Biochemist: The target is a glutathione transferase from Pooideae grasses: MSLLQPFGKVPALQDGDLVLFEARAIAKYVLRKYKTEQADLLREGDPEEAVMVDVWTEVEAHQYHQALRLIMLECFLNPTLRGLPTNQEVVYEAVEKTKKVLEIYEARLSEHRYLAGDFFSFADLNHFASTFYIVDATPYGSLLDSYPRVKAWWEDLMSRPGLVAPGFESSSLV

The starting design is a 65-residue minibinder: DFFLDQLFDFISQSPKLLAVLEFALGNFSNSEDRKKLKRILDRFKRNFARELRRRIREYRREYRR

Folding the sequences together gives this model.
Amino acid sequence: MSLLQPFGKVPALQDGDLVLFEARAIAKYVLRKYKTEQADLLREGDPEEAVMVDVWTEVEAHQYHQALRLIMLECFLNPTLRGLPTNQEVVYEAVEKTKKVLEIYEARLSEHRYLAGDFFSFADLNHFASTFYIVDATPYGSLLDSYPRVKAWWEDLMSRPGLVAPGFESSSLV
Amino acid sequence: DFFLDQLFDFISQSPKLLAVLEFALGNFSNSEDRKKLKRILDRFKRNFARELRRRIREYRREYRR
Repeated sequence: MSLLQPFGKVPALQDGDLVLFEARAIAKYVLRKYKTEQADLLREGDPEEAVMVDVWTEVEAHQYHQALRLIMLECFLNPTLRGLPTNQEVVYEAVEKTKKVLEIYEARLSEHRYLAGDFFSFADLNHFASTFYIVDATPYGSLLDSYPRVKAWWEDLMSRPGLVAPGFESSSLV
Repeated sequence: DFFLDQLFDFISQSPKLLAVLEFALGNFSNSEDRKKLKRILDRFKRNFARELRRRIREYRREYRR
């Protein structure tokens, strides 16, 4: 297939003649195309719900992912791919940034069952893979223990039918 | 380190998409939609696994000398 992702970040998805790239764009395409009344994760029929899904999707991209990034790099990728020891000073700073993000999530989840509101959405689903890697591949899954609403939210995600381990456990990268 | 950043983005974003595809497959009862999604998911898994191994080999070759 010569229709692979032109920037090399995420594998392309092909659906007939349509070729897509960028993970969130592909995800939204699938969720729009295959939605039902019971599985409408973008909530585009209600403008206020849809904008909250967008808000918390962007919070994942710019706050949550960015806070976890250095933890994953130092605790997982550097040891696994480069044979380098974890830089604990970098991890310590990244962990403190992550705690501040989780405080915000804890407050939000004290007011609503899920991030975008009292309904499960793409905003929640989009956190599954990176959170799974922190829990599975680093000692810092324990950070959730200090945030009971975040922990309950994560356990809800893990309990959902159709969600499985991402298939990309740390051992699969070796 | 440009290649390491690209590799991290690849391994962090592809599983997010995988989770969406698995969720969509689990929530549709239409047999034709399920068959189509299954083929898309299986192709995605194969292409991701192949591309991941290729990128790891390229990174190790480029930056371990």

How does it sit?

Structural biologist: It has two helices, and the first makes most of the contacts. Binder F8 rests against target H65, R69, M72 and L77, while binder L17, V20 and F23 cover a hydrophobic surface including target I26, A27, F120 and L125. Binder D1, D5 and K16 form salt bridges with target R82, R69 and E60, respectively. Every structure and binding outcome here is computed, and none is measured.

Biochemist: With that design as the reference, what does L18->Y/D33->V/R60->I do?

Structural biologist: Predicted binding suffers greatly. In the reference, binder L18 lies against target P166, binder D33 meets target Y34, and binder R60 is peripheral. The variant cannot be placed reliably, so the cause is unresolved.

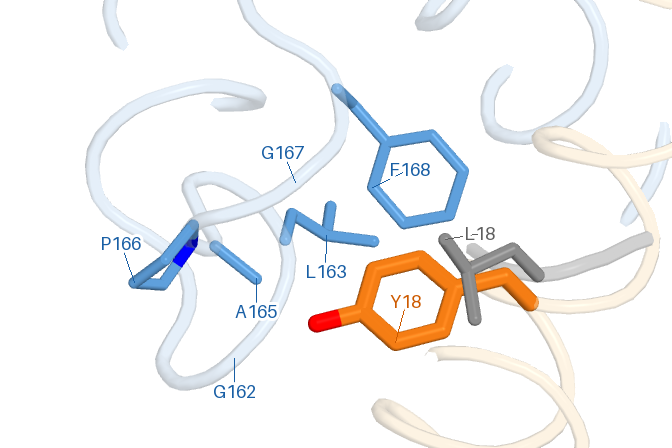
L18->Y near target P166, G167 and F168, with the old side chain gray, the new one orange and target residues blue. Dashes in these pictures mark polar contacts in a single prediction; a bond that most other predictions lack is treated as absent in the text.

Biochemist: Is binding diminished by D1->W?

Structural biologist: Yes, it is predicted to weaken. The aspartate at the binder's tip pairs with target R82, whereas tryptophan finds no lasting partner. Losing that salt bridge may contribute, though some distant packing disappears too.

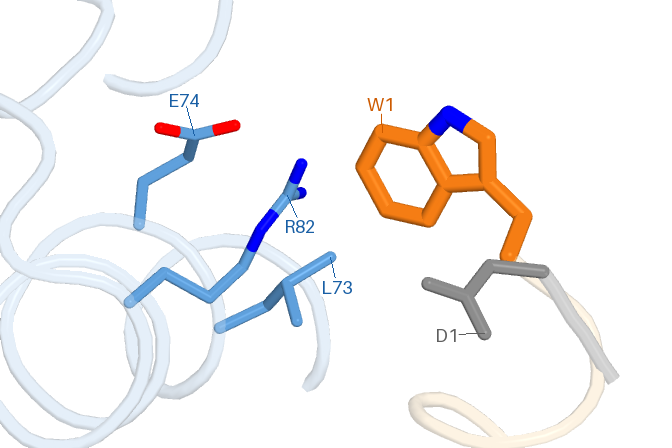
D1->W near target L73, E74 and R82.

Biochemist: Is D9->E an improvement?

Structural biologist: Yes, a predicted improvement, and it becomes the reference. On the first helix, aspartate only grazes target K9. Glutamate, a methylene longer, hydrogen-bonds to target H65 and forms a salt bridge with target R69, so reach probably helps in this setting.

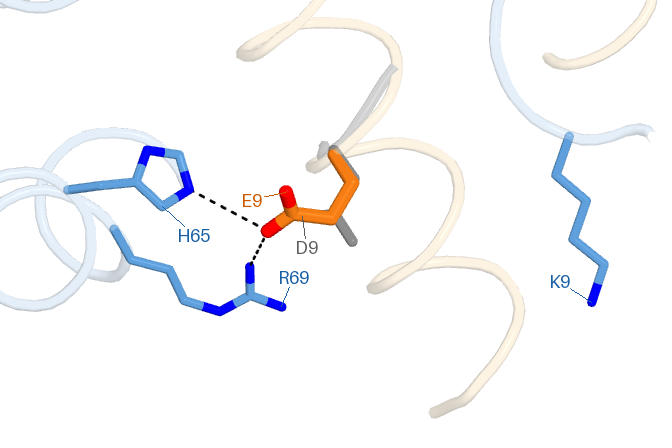
D9->E with target K9, H65 and R69.

Biochemist: Is F2->S/L18->Y/V20->I predicted to bind more strongly?

Structural biologist: No, much more weakly. Binder position 2 has no stable contact either way, and I20 keeps valine's partners. Tyrosine at 18 loses leucine's packing against target G167, and binder F48 leaves target F168. The ring may be too bulky beside that target loop, but it is not tested alone.

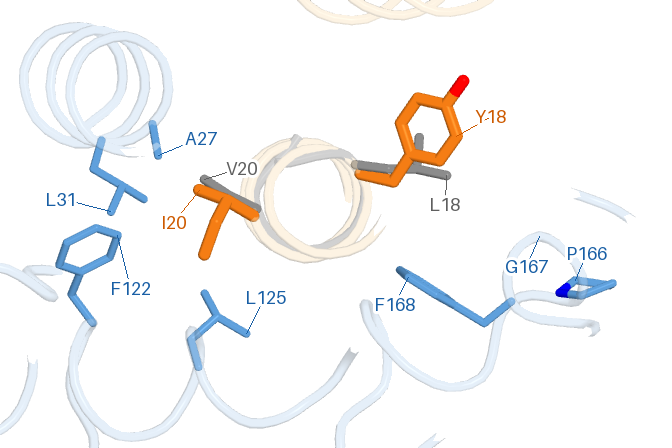
V20->I and L18->Y with target A27, L31, F122, L125 and P166 to F168.

Biochemist: Would F10->Y/L17->Q/L52->M gain or lose affinity?

Structural biologist: It is likely to lose a great deal. In the reference, binder F10 covers target V10 and P11, binder L17 meets target I26 and A27, and binder L52 meets target S172 and L173. The variant has no dependable placement. A polar amide on leucine's hydrophobic patch could be costly, but that is conjecture.

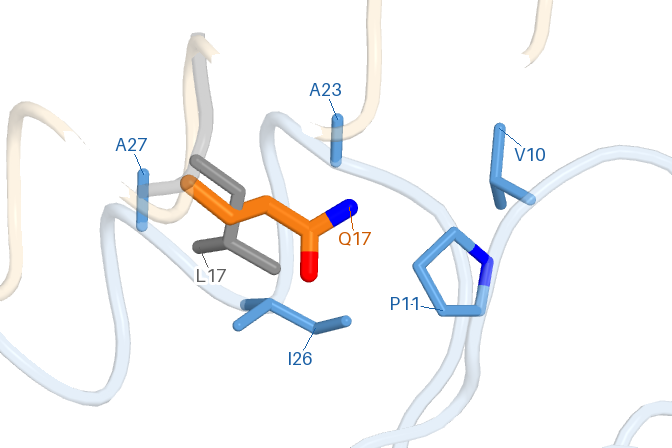
L17->Q near target A23, I26 and A27.

Biochemist: Is F23->L/A24->M/R55->Y harmful or helpful?

Structural biologist: Harmful, by prediction. Binder F23 spans target L41, F120, L125 and L163; leucine retains only L125. Binder M24 gains packing on target L31, Y34 and A39, while position 55 stays marginal. The new packing may not compensate for the lost ring.

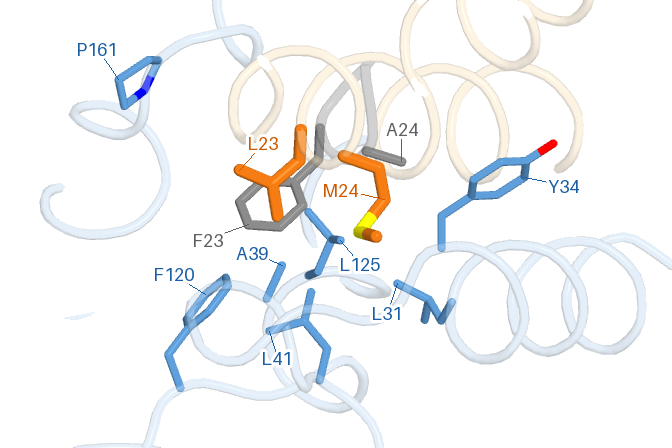
F23->L and A24->M with target L31, Y34, A39, L41, F120 and L125.

Biochemist: How does F10->L/F28->W/R55->D affect binding?

Structural biologist: Modelled binding drops sharply. Leucine at 10 gives up the ring's contact with target V10 and P11, and aspartate at 55 loses arginine's faint contacts. Binder W28, in the connecting loop, extends from target Y34 to K35 and T36. Uncovering the proline, a good partner for aromatic rings, is a plausible cost.

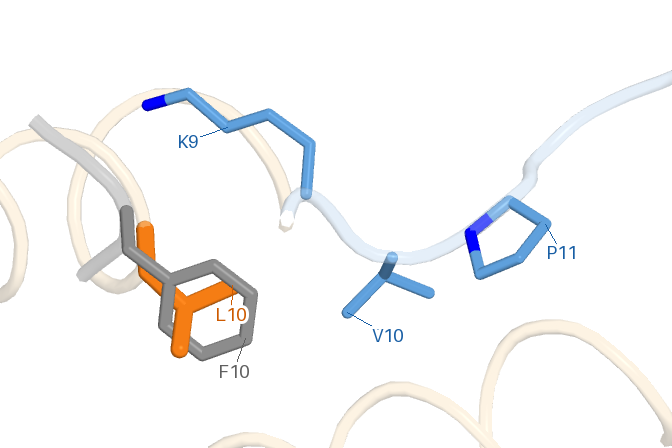
F10->L with target K9, V10 and P11.

Biochemist: Does E22->I/F28->W/F44->I diminish binding?

Structural biologist: Yes, severely, in the prediction. Binder E22, F28 and F44 originally touch target V164, Y34 and P11, respectively. No trustworthy complex emerges afterward, so the contacts cannot assign blame.

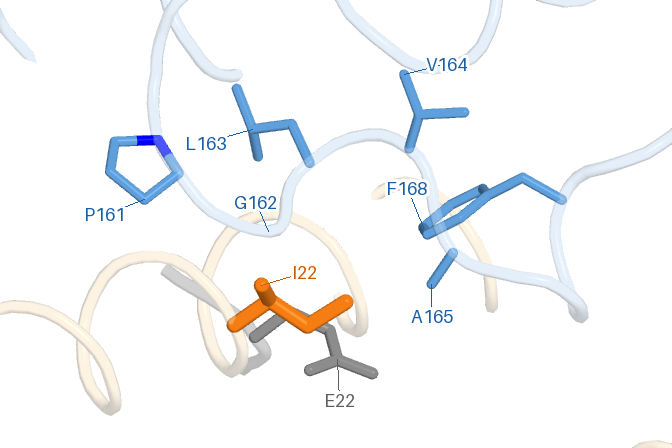
E22->I near target residues P161 to A165.

Biochemist: Does L17->I/E22->R/F23->Y improve on the reference?

Structural biologist: Yes, it is predicted to bind better, and all three changes carry forward. Binder I17 keeps target I26 and trades A27 for A23. Binder R22 swaps glutamate's packing on target V164 for a hydrogen bond to the backbone of target G162; arginine can donate to a carbonyl, which glutamate normally cannot. Binder Y23 keeps a ring against target L41, F120 and L125. The credit belongs to the set.

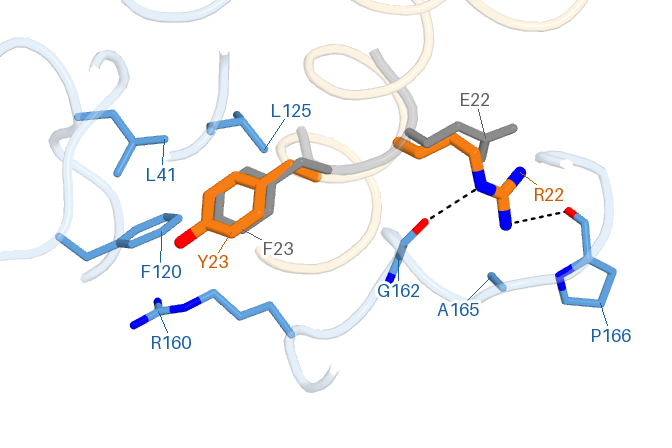
F23->Y and E22->R with target L41, F120, L125 and G162.

Biochemist: Should F10->Y/P15->G/I40->L bind more strongly?

Structural biologist: Yes, it appears stronger in the model and becomes the reference. Binder Y10 still covers target V10 and P11 but loses contact with target K9. Glycine at 15 gives up proline's packing on target Y133, F168 and L173, while binder I11 gains Y133. Binder L40 keeps target L13 and D15 but leaves Y34. Removing proline may let the first helix settle differently, though the contacts do not clearly explain the gain.

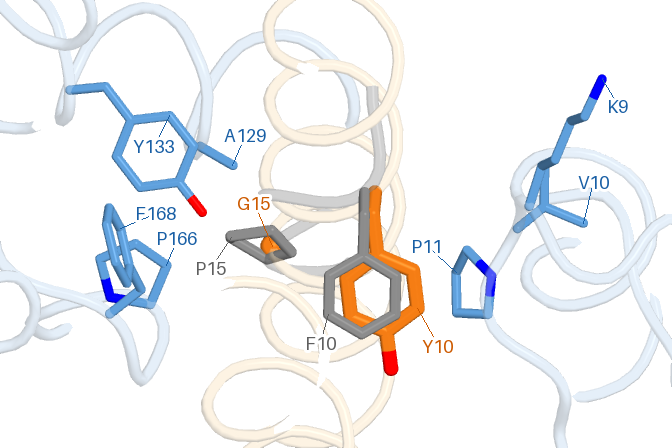
F10->Y and P15->G with target V10, P11, Y133 and F168.

Biochemist: Is A19->I/F28->I/F44->L likely to gain or lose affinity?

Structural biologist: Neither; predicted affinity holds, and the reference stays. Binder I19 packs against target L125, F128 and P166, where alanine hardly reaches. Binder I28 loses target T36, and binder L44 loses target P11. Gains and losses may cancel.

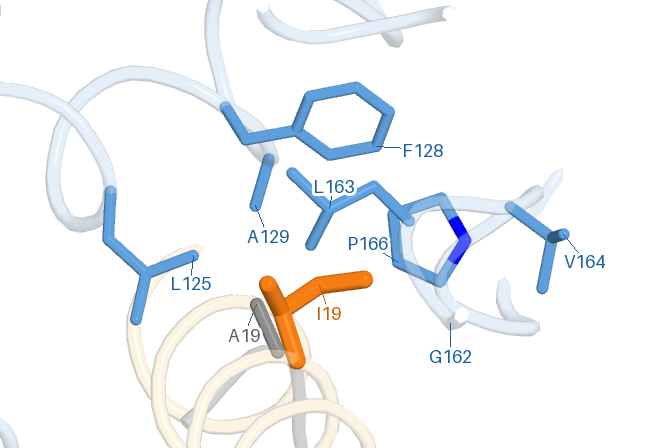
A19->I with target L125, F128 and P166.

Biochemist: Does E51->Q help or harm?

Structural biologist: Neither, by prediction. This second-helix glutamate has no consistent partner, and glutamine merely brushes target M1, so the charge seems unimportant.

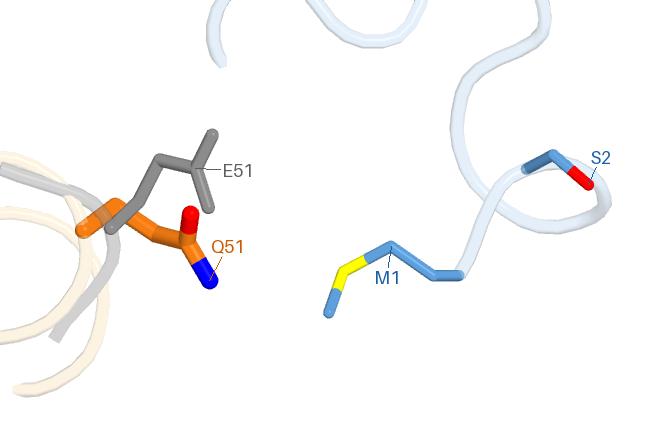
E51->Q near target M1 and S2.

Biochemist: What is the effect of D1->N/L4->V/E9->D?

Structural biologist: Predicted binding is essentially unaltered. Binder N1 still touches target R82, without the salt bridge. Binder V4 keeps R82 and trades target N78 and L81 for L77. Binder D9 replaces the hydrogen bond to target H65 with a salt bridge to target R69. So the shorter acid can find a partner in this background, and the bridge at position 1 looks dispensable here.

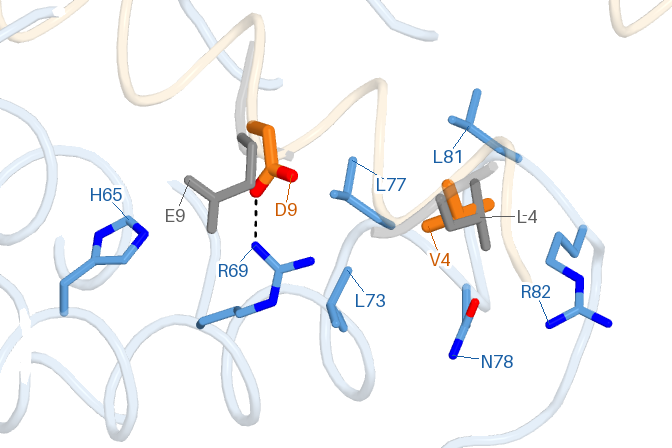
L4->V and E9->D with target H65, R69, L77, N78, L81 and R82.

Biochemist: Is binding diminished with R60->Q?

Structural biologist: No, it is computed to be about the same. Near the binder's end, arginine only skims target L173, so glutamine has little to lose. Contacts around target F168 rearrange without apparent net effect.

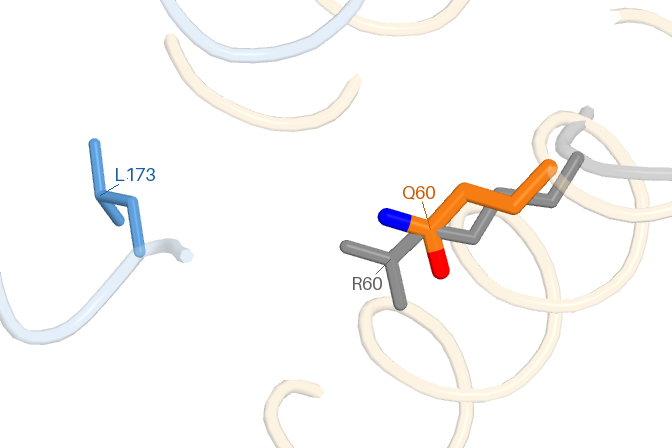
R60->Q near target L173.

Biochemist: Is I11->M/I17->Y/L52->A an improvement?

Structural biologist: No, a large predicted regression. Binder M11 loses target F168 and the backbone hydrogen bond to target Y133. Binder Y17 keeps target I26 but shifts from P11 and A23 to L13, and binder Q13 loses its hold on those same two residues. Binder A52 is too short for leucine's packing on target F168 and L173. Crowding at 17 and a gap at 52 are both plausible causes.

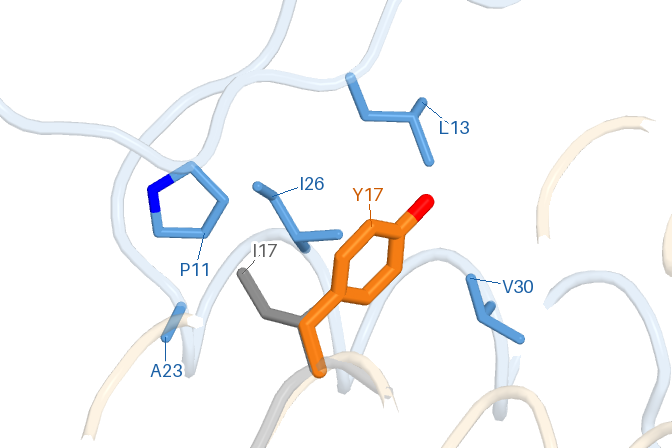
I17->Y with target P11, L13, A23 and I26.

Biochemist: Is F8->M/Y23->F/F28->Y predicted to bind more tightly?

Structural biologist: No, it appears comparable. Binder M8 keeps target M72 and L77, exchanging H65 and R69 for L73. Both rings retain their partners, and binder F23 adds target A39, suggesting that the hydroxyls matter little.

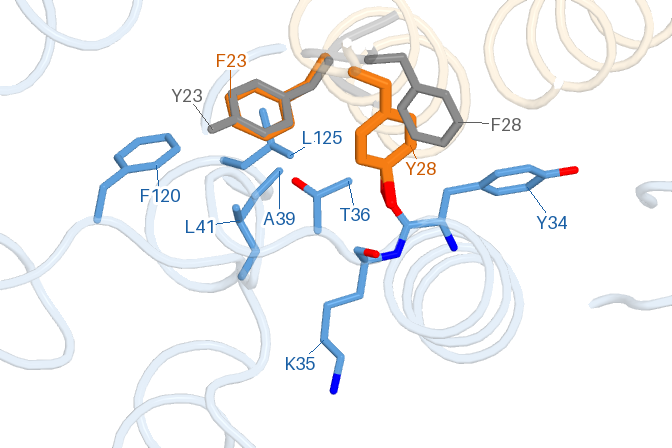
Y23->F and F28->Y with target Y34, T36, A39, L41, F120 and L125.

Biochemist: Would F2->M/K36->R/E51->D raise or lower affinity?

Structural biologist: Predicted affinity probably holds. Binder positions 2 and 51 make little or no contact. Binder K36 grazes target Y34, and arginine sits near the like-charged target K33, with no evident penalty.

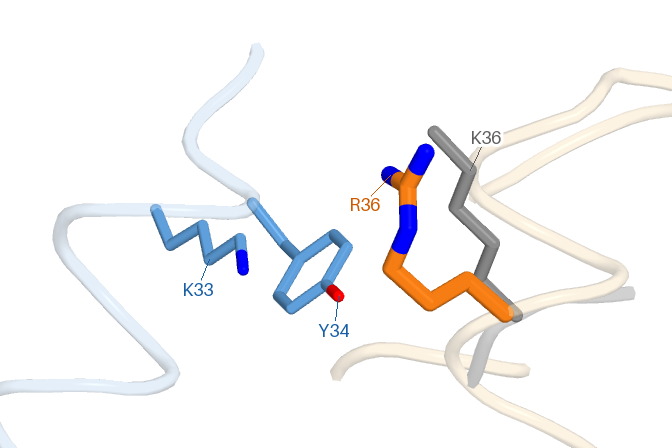
K36->R with target K33 and Y34.

Biochemist: Is D1->E/I11->M/N27->Q helpful or harmful?

Structural biologist: Neither, according to the model. Binder E1 loses the salt bridge to target R82, while binder Q27 firms up a faint contact with target A39. Binder M11 keeps target F168 and the backbone hydrogen bond to target Y133. Its tolerance here points toward positions 17 or 52 in the earlier regression.

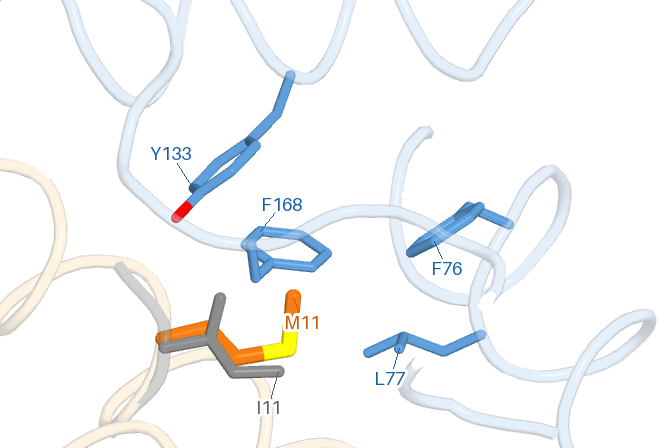
I11->M with target L77, Y133 and F168.

Biochemist: Which design is best overall?

Structural biologist: The reference carrying D9->E/F10->Y/P15->G/L17->I/E22->R/F23->Y/I40->L. It is predicted to bind far better than the start, with a confidently modelled interface: DFFLDQLFEYISQSGKILAVLRYALGNFSNSEDRKKLKRLLDRFKRNFARELRRRIREYRREYRR

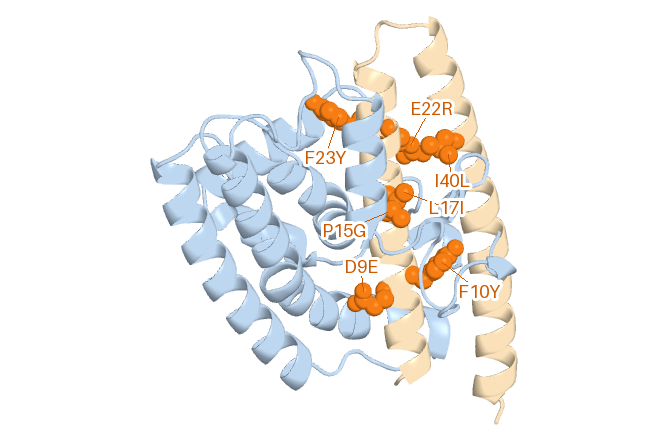
The whole final complex, with the target pale blue, the binder pale orange and side chains that differ from the start as orange spheres.

Biochemist: What does this target want from a binder?

Structural biologist: The predictions favor a largely hydrophobic first helix: an aromatic ring at 10 over target V10 and P11, aliphatic residues at 17, 18 and 20, and another ring at 23 against target L41, F120 and L125. Phenylalanine or methionine suits 8, and isoleucine or methionine suits 11. Polar support comes from an acid at 9 facing target H65 and R69, and from arginine at 22 donating to the target's backbone, at A165 in the best design. That design also has glycine at 15 and leucine at 52 against target F168 and L173. Binder positions 51 and 60 tolerate the polar swaps tried.

The predictions argue against tryptophan at 1. Less certainly, since these changes come in groups, they disfavor leucine at 10 or 23, glutamine or tyrosine at 17, tyrosine at 18 and alanine at 52.